User: The target is the ribonuclease E inhibitor RraB from an unclassified Nocardioides.

Target sequence: MPIERPRPPQRPFDTGHAGDDEQLTQMSEQRHLVTPRRWTHFLFFPDEAVAHAVGAERGVEWQIDVLATPDSSGWTLQLTRDAVQVSALAVKQARADFTVLAQSRGGEYDGWRAWL

Starting nanobody, numbered sequentially: QVQLVESGGGLVQAGGSLRLSCTASGRTSGITVIAWFRQAPGKERDRVSAILWKTGVTWYHDSVKGRFTISRDNAKNTVYLQMNSLKPEDTAVYYCAARVFLRPNTPDFEIYWGQGTQVTVSS

Modelled complex:
């Protein structure tokens, strides 16, 4: 049998956000950090009009979807870009930028997903 | 898992006031939003008010603006809905709900509901 024990990263991800570090680790183990991905960010707003306004401001750079949460507690603005090389640096920068954006408009940054 | 317990409902005359309470217990560190909903007989459940857990930002449905105030006591994990100038149209079962991260700071959420508390406003 070949050696099967996965080799842990010599330098674990350290974006300053434990949830992001965990997601990056999982993606690394699945080899998802080596190919371009569809990258979606989730911003929550209690007010629908605000979600649409923020989305419109970003519509040149991002695919925009505004969806009511399933429980009607508010609205999720999804910002998506295709063919993105997701990296720890990109994740750290995105969290900082989208946190400021959401909070300045009375919302919250809920994080991100990456998929094919 | 989050448990929500509501209290403060009852019967009140039009023009009166009630204060509803919603106390959260369990894994409360993942709560992102607490909201109050109401459902009158034969109607869909509507969102009345909401408060963002971390920032304290509030939201009100237009039908209650100026009459209802949502607030929170961080030390008690409790959210209040102060309802003033009550009208018969406010008669409903009131529910609190918590939007909670399924995993820390990922975009997966679960919604937890209280049992509901009846508010009846007589003319």
């Amino acid at each position: 049998m070949p050696i099967e024990r996965p080799r842990p990263p010599q330098r674990p991800f350290d974006t300053g956000h434990a949830g992001d570090d965990e997601q990056l680790t999982q993606m690394s183990e699945q080899r998802h950090l080596v190919t371009p991905r569809r990258w979606t960010h989730f911003l929550f707003f209690p007010d629908e009009a605000v979600a649409h306004a923020v989305g419109a401001e970003r519509g040149v750079e991002w695919q925009i979807d505004v969806l009511a949460t399933p429980d009607s507690s508010g609205w999720t603005l999804q910002l998506t870009r295709d063919a993105v090389q997701v990296s720890a640096l990109a994740v750290k920068q995105a969290r900082a930028d989208f946190t400021v954006l959401a909070q300045s408009r009375g919302g919250e940054y809920d994080g991100w997903r990456a998929w094919l | 898992q989050v448990q929500l317990v509501e209290s403060g409902g009852g019967l009140v005359q039009a023009g009166g006031s009630l204060r509803l309470s919603c106390t959260a217990s369990g894994r409360t560190s993942g709560i992102t939003v607490i909201a109050w909903f109401r459902q009158a007989p034969g109607k869909e459940r509507d969102r009345v008010s909401a408060i963002l857990w971390k920032t304290g930002v509030t939201w009100y449905h237009d039908s209650v603006k100026g009459r209802f105030t949502i607030s929170r006591d961080n030390a008690k994990n409790t959210v209040y809905l102060q309802m003033n100038s009550l009208k018969p149209e406010d008669t409903a079962v009131y529910y609190c709900a918590a939007r909670v991260f399924l995993r820390p700071n990922t975009p997966d959420f679960e919604i937890y509901w209280g049992q509901g508390t009846q508010v009846t406003v007589s003319s």

All structures and binding changes here are computed, and none has been confirmed by measurement.

Is the design with L52→V, in the binder's CDR2, a stronger or weaker binder than the start?

Reply: Weaker, by prediction. L52 rests against the target's loop residues P46 and G107, and with valine the binder has no reliably modelled position. Valine is also hydrophobic but a carbon shorter, so it probably cannot reach as far. The starting design remains the reference.

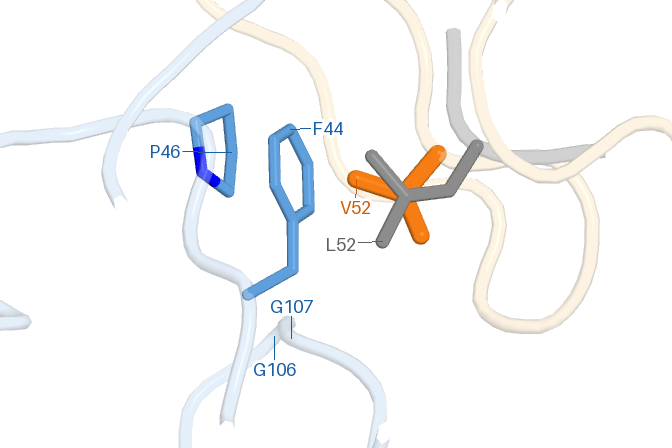
L52→V near the target's F44, P46, G106 and G107, with the old side chain in gray, the new one in orange and target residues in blue. The close-ups each come from a single predicted structure, whose polar contacts are dashed; the text goes by what most predictions agree on, which may be fewer bonds.

User: Does D108→R, in CDR3, make the binder hold the target more tightly or more loosely?

Reply: Far more loosely, the prediction says. The binder's D108 forms a salt bridge with R113 on a target strand. Arginine would replace that attraction with two positive charges side by side, a likely reason the mutant finds no dependable placement. D108 stays.

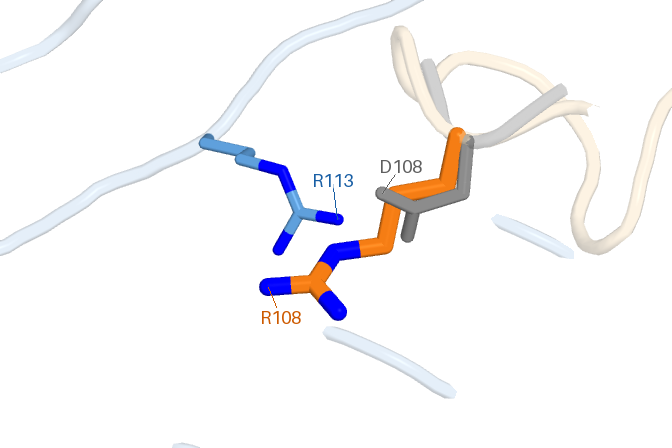
D108→R, overlaid on the earlier design's pose, beside the target's R113.

User: Could W59→R + R99→T, in CDR2 and CDR3, weaken the interaction?

Reply: Yes, it is expected to weaken it greatly. The binder's W59 covers the target's P46 and D47, while its R99 lies against F44 and pairs with D110. The mutant's placement is uncertain. It gives up both a broad ring and a salt bridge, so the loss cannot be assigned to either mutation, and neither is kept.

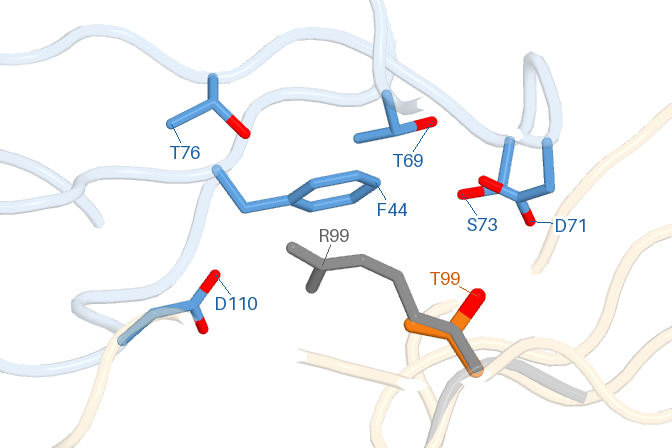
R99→T, overlaid on the earlier design's pose, among the target's F44, T69, D71, S73 and D110.

User: Say we engineered R99→F alone into the binder. Gain, loss, or no real change?

Reply: A large predicted loss. Phenylalanine could in principle sit against the target's F44, as the arginine does, but it has no charge to offer D110. No convincing complex emerges, which suggests that hydrophobic contact is not enough here. The reference keeps R99.

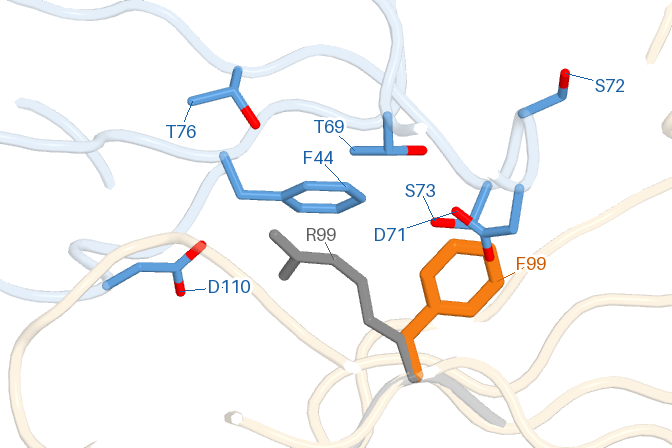
R99→F, overlaid on the earlier design's pose, near the target's F44, S73 and D110.

User: Any binding penalty from F101→V, also in CDR3?

Reply: Yes, a heavy one in the model. The binder's F101 leans on the target's D110, and with valine the binding arrangement is unresolved. A short, branched side chain may fail to reach the target or may alter the shape of CDR3. The mutation is dropped.

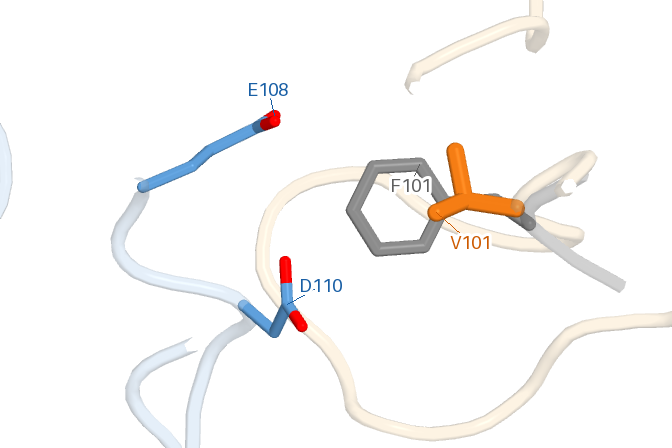
F101→V, overlaid on the earlier design's pose, by the target's E108 and D110.

User: Is the design with N105→L, further along CDR3, stronger or weaker than the reference?

Reply: Much weaker, as computed. The binder's N105 touches the target's H17 and hydrogen bonds to it. Leucine is similar in size but lacks the amide, and the mutant cannot be placed with confidence. This spot plausibly prefers a polar side chain, and N105 stays.

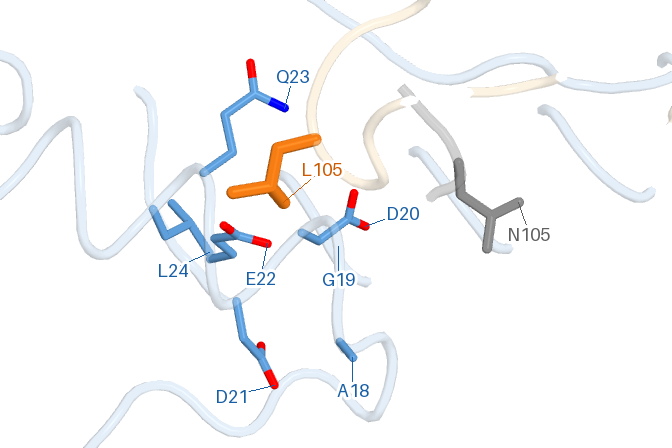
N105→L, overlaid on the earlier design's pose, beside the target's stretch from A18 to L24.

User: With W59→V in CDR2, is binding tighter or looser?

Reply: Looser, according to the prediction. Tryptophan offers a wide, flat face to the target's P46 and D47, and aromatic rings often stack well on proline. Valine probably covers too little of that loop, and its design has no trustworthy docking. The reference is still the start.

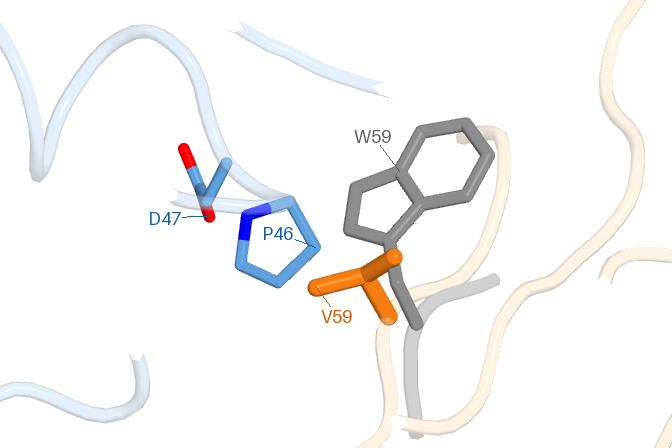
W59→V next to the target's P46 and D47.

User: Could I111→K, near the end of CDR3, weaken the interaction?

Reply: Unlikely; it is predicted to strengthen it. The binder's I111 simply touches the target's D71. Lysine keeps that contact and adds a hydrogen bond to the D71 backbone, and a polar tip probably suits this acidic loop better than pure hydrocarbon.

Elsewhere, the binder's R99 gains contact with the target's S73, while its framework residue R47 loses a hydrogen bond to the S72 backbone. This design becomes the reference.

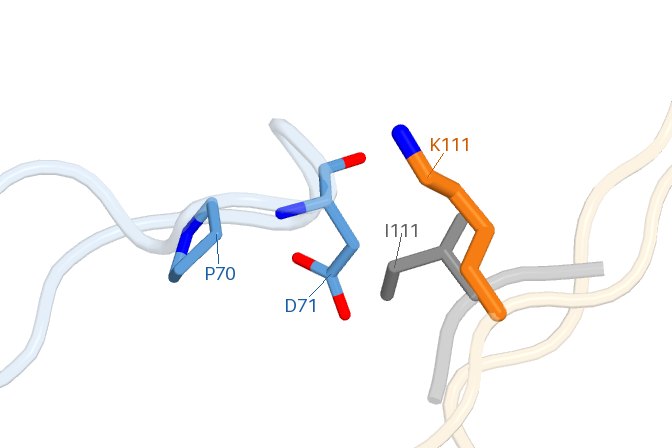
I111→K beside the target's P70 and D71.

User: Say we added F101→R to that design. Gain, loss, or no real change?

Reply: A predicted gain. In the current reference, the binder's F101 only grazes the target's D110. Arginine forms a salt bridge with it and a hydrogen bond to its backbone. Set beside the valine result, this suggests that the position rewards reach, especially with a positive charge at the end. R101 joins K111 in the reference.

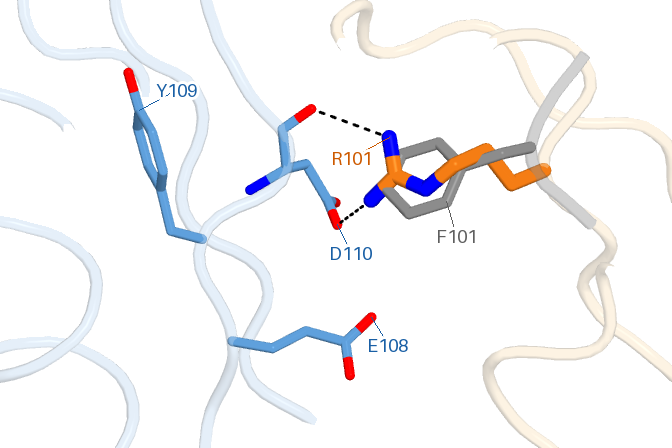
F101→R alongside the target's E108, Y109 and D110.

User: Any binding penalty from N105→I + D108→W, both in CDR3?

Reply: Yes, a large computed penalty. The binder's N105 now sits against G19 in a target helix, and its D108 still pairs with R113. With both replaced by hydrophobic residues, the modelled complex is unreliable. Each position has already fared badly with another substitution, so either could be responsible. Neither mutation is kept.

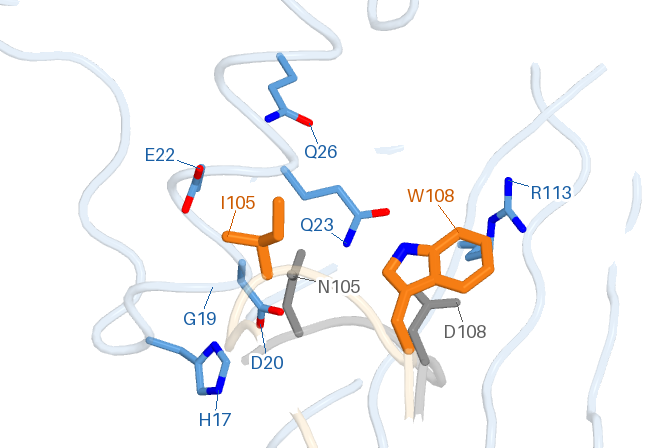
N105→I + D108→W near the target's H17, G19, Q23 and R113.

User: With K111 and R101 in place, is the R99→F design stronger or weaker than the reference?

Reply: Far weaker again, by prediction. Here the binder's R99 contacts the target's F44, D71 and S73 and forms a salt bridge with D110. Phenylalanine leaves the binder without a well-defined position. R101 apparently cannot stand in for R99, even though both pair with the same aspartate, so R99 stays.

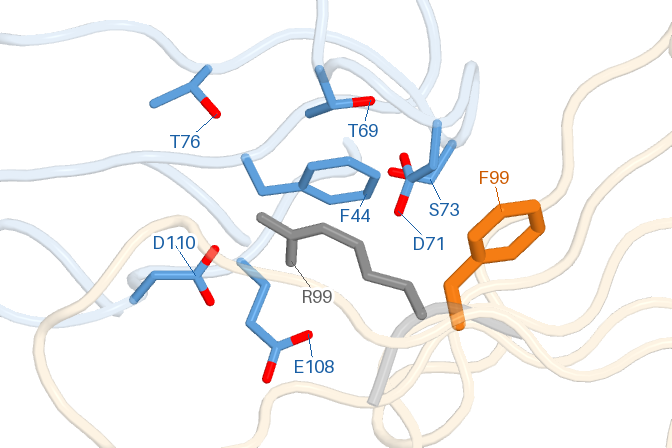
R99→F among the target's F44, D71, S73 and D110.

User: Does R101→P tighten or loosen the binder's hold?

Reply: It is expected to loosen it greatly. The salt bridge and backbone hydrogen bond to the target's D110 disappear, and proline makes no consistent contact in their place. The binder's R99 also loses touch with the target's D71 and S73. Proline restricts the backbone, so the disturbance may spread along CDR3. The reference keeps R101.

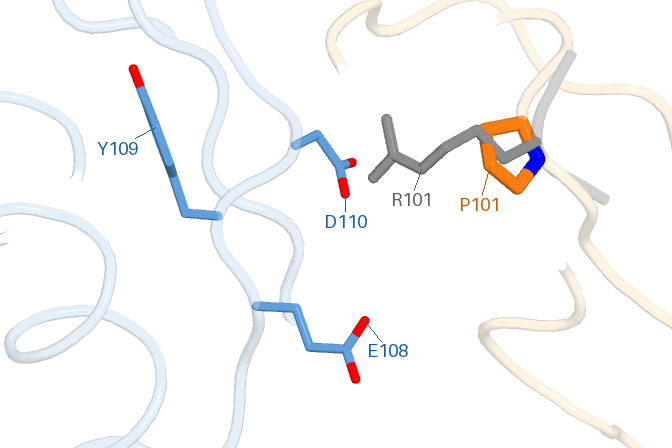
R101→P by the target's E108, Y109 and D110.

User: Could T32→Q, in CDR1, weaken the interaction?

Reply: Unlikely; the model has it strengthening. The binder's T32 only just reaches the target's E108. Glutamine lies against F44 and hydrogen bonds to both E108 and D110, so its extra length seems to bring a hydrogen bond donor within range of these acidic strand residues. The binder's R99 also picks up contact with the target's T69. Q32 is carried into the reference.

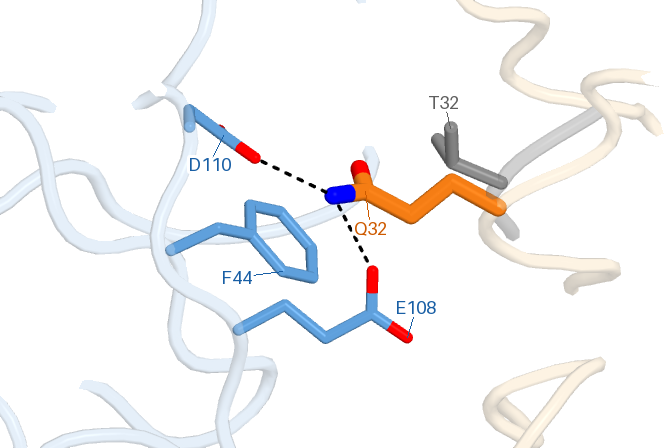
T32→Q with the target's F44, E108 and D110.

User: Say we engineered W59→F into CDR2. Gain, loss, or no real change?

Reply: A loss, as modelled. Phenylalanine touches the target's P46 and D47 just as tryptophan does, so the contacts alone don't explain it. Since valine also fares worse, the larger surface of tryptophan may be what matters. W59 stays.

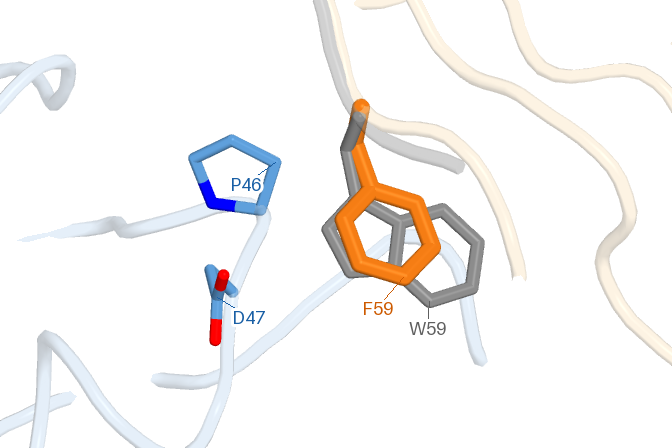
W59→F against the target's P46 and D47.

User: Any binding penalty from P107→S + K111→Y, both in CDR3?

Reply: None; it's a predicted bonus. The binder's P107 rests on the target's F42 and R113, whereas serine only brushes those residues and D110. At binder position 111, tyrosine gives up the backbone hydrogen bond to the target's D71 but spreads across both P70 and D71.

The binder's A35 also gains contact with the target's S73, and its W113 with D71. Meanwhile its L52 leaves P46, and its R99 loses contact with D71, including a salt bridge. Wider coverage of the D71 loop could explain the gain, but neither mutation is tested alone. Both enter the reference.

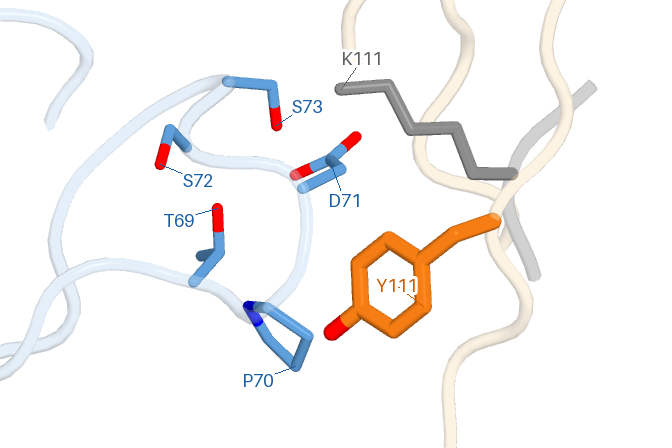
K111→Y beside the target's loop from T69 to S73.

User: Is the design with F109→A + Y111→I, again in CDR3, stronger or weaker than the reference?

Reply: Much weaker in the prediction. The binder's F109 lies against the target's D110, and its Y111 against P70 and D71. With both rings gone, no credible docking is found. Isoleucine is tolerated at 111 in the starting design, which casts some suspicion on F109→A, but the effects cannot be separated. Neither is kept.

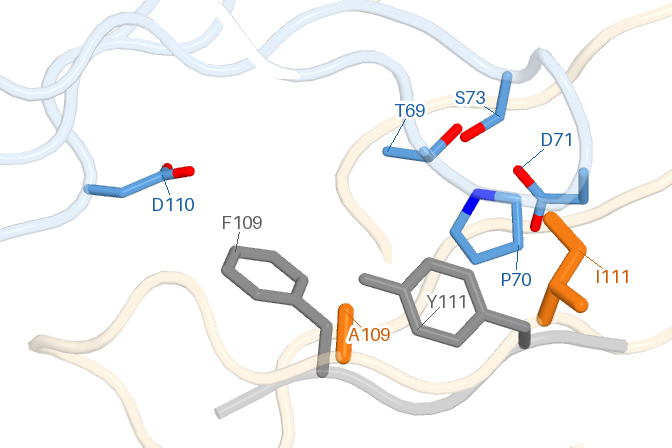
F109→A + Y111→I near the target's P70, D71 and D110.

User: Which design comes out best overall?

Reply: The one carrying T32→Q + F101→R + P107→S + I111→Y. It is predicted to bind far better than the start, and its interface is modelled with confidence.

Final sequence: QVQLVESGGGLVQAGGSLRLSCTASGRTSGIQVIAWFRQAPGKERDRVSAILWKTGVTWYHDSVKGRFTISRDNAKNTVYLQMNSLKPEDTAVYYCAARVRLRPNTSDFEYYWGQGTQVTVSS

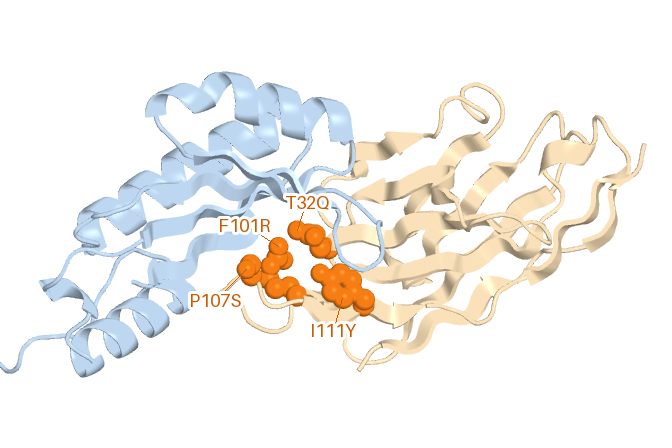
The whole final complex, with the target in pale blue, the binder in pale orange and the side chains that differ from the start as orange spheres.

User: What does this target want from a binder?

Reply: The predictions favor long side chains that donate hydrogen bonds around the target's acidic E108 and D110. The binder's R99 and R101 both pair with D110, Q32 bonds to both acids, and F109 lies against D110. The target's nearby F44 is covered by the binder's Q32, V33, L52 and R99. The target's R113 calls for the opposite charge, supplied by the binder's D108.

On the target's loops, the predictions favor tryptophan at binder position 59, over P46 and D47, and leucine rather than valine at 52, by G107. Position 111, facing the D71 loop, does well with lysine, or with tyrosine alongside S107. Asparagine is preferred at 105, by G19. The binder's framework contributes too, with F37, R47 and W113 meeting the target's D71 to S73.

The predictions argue against removing the positive charge at binder position 99, reversing the charge at 108, putting valine or proline at 101, making 105 hydrophobic, shrinking 52 or 59, or stripping the rings from 109 and 111 together.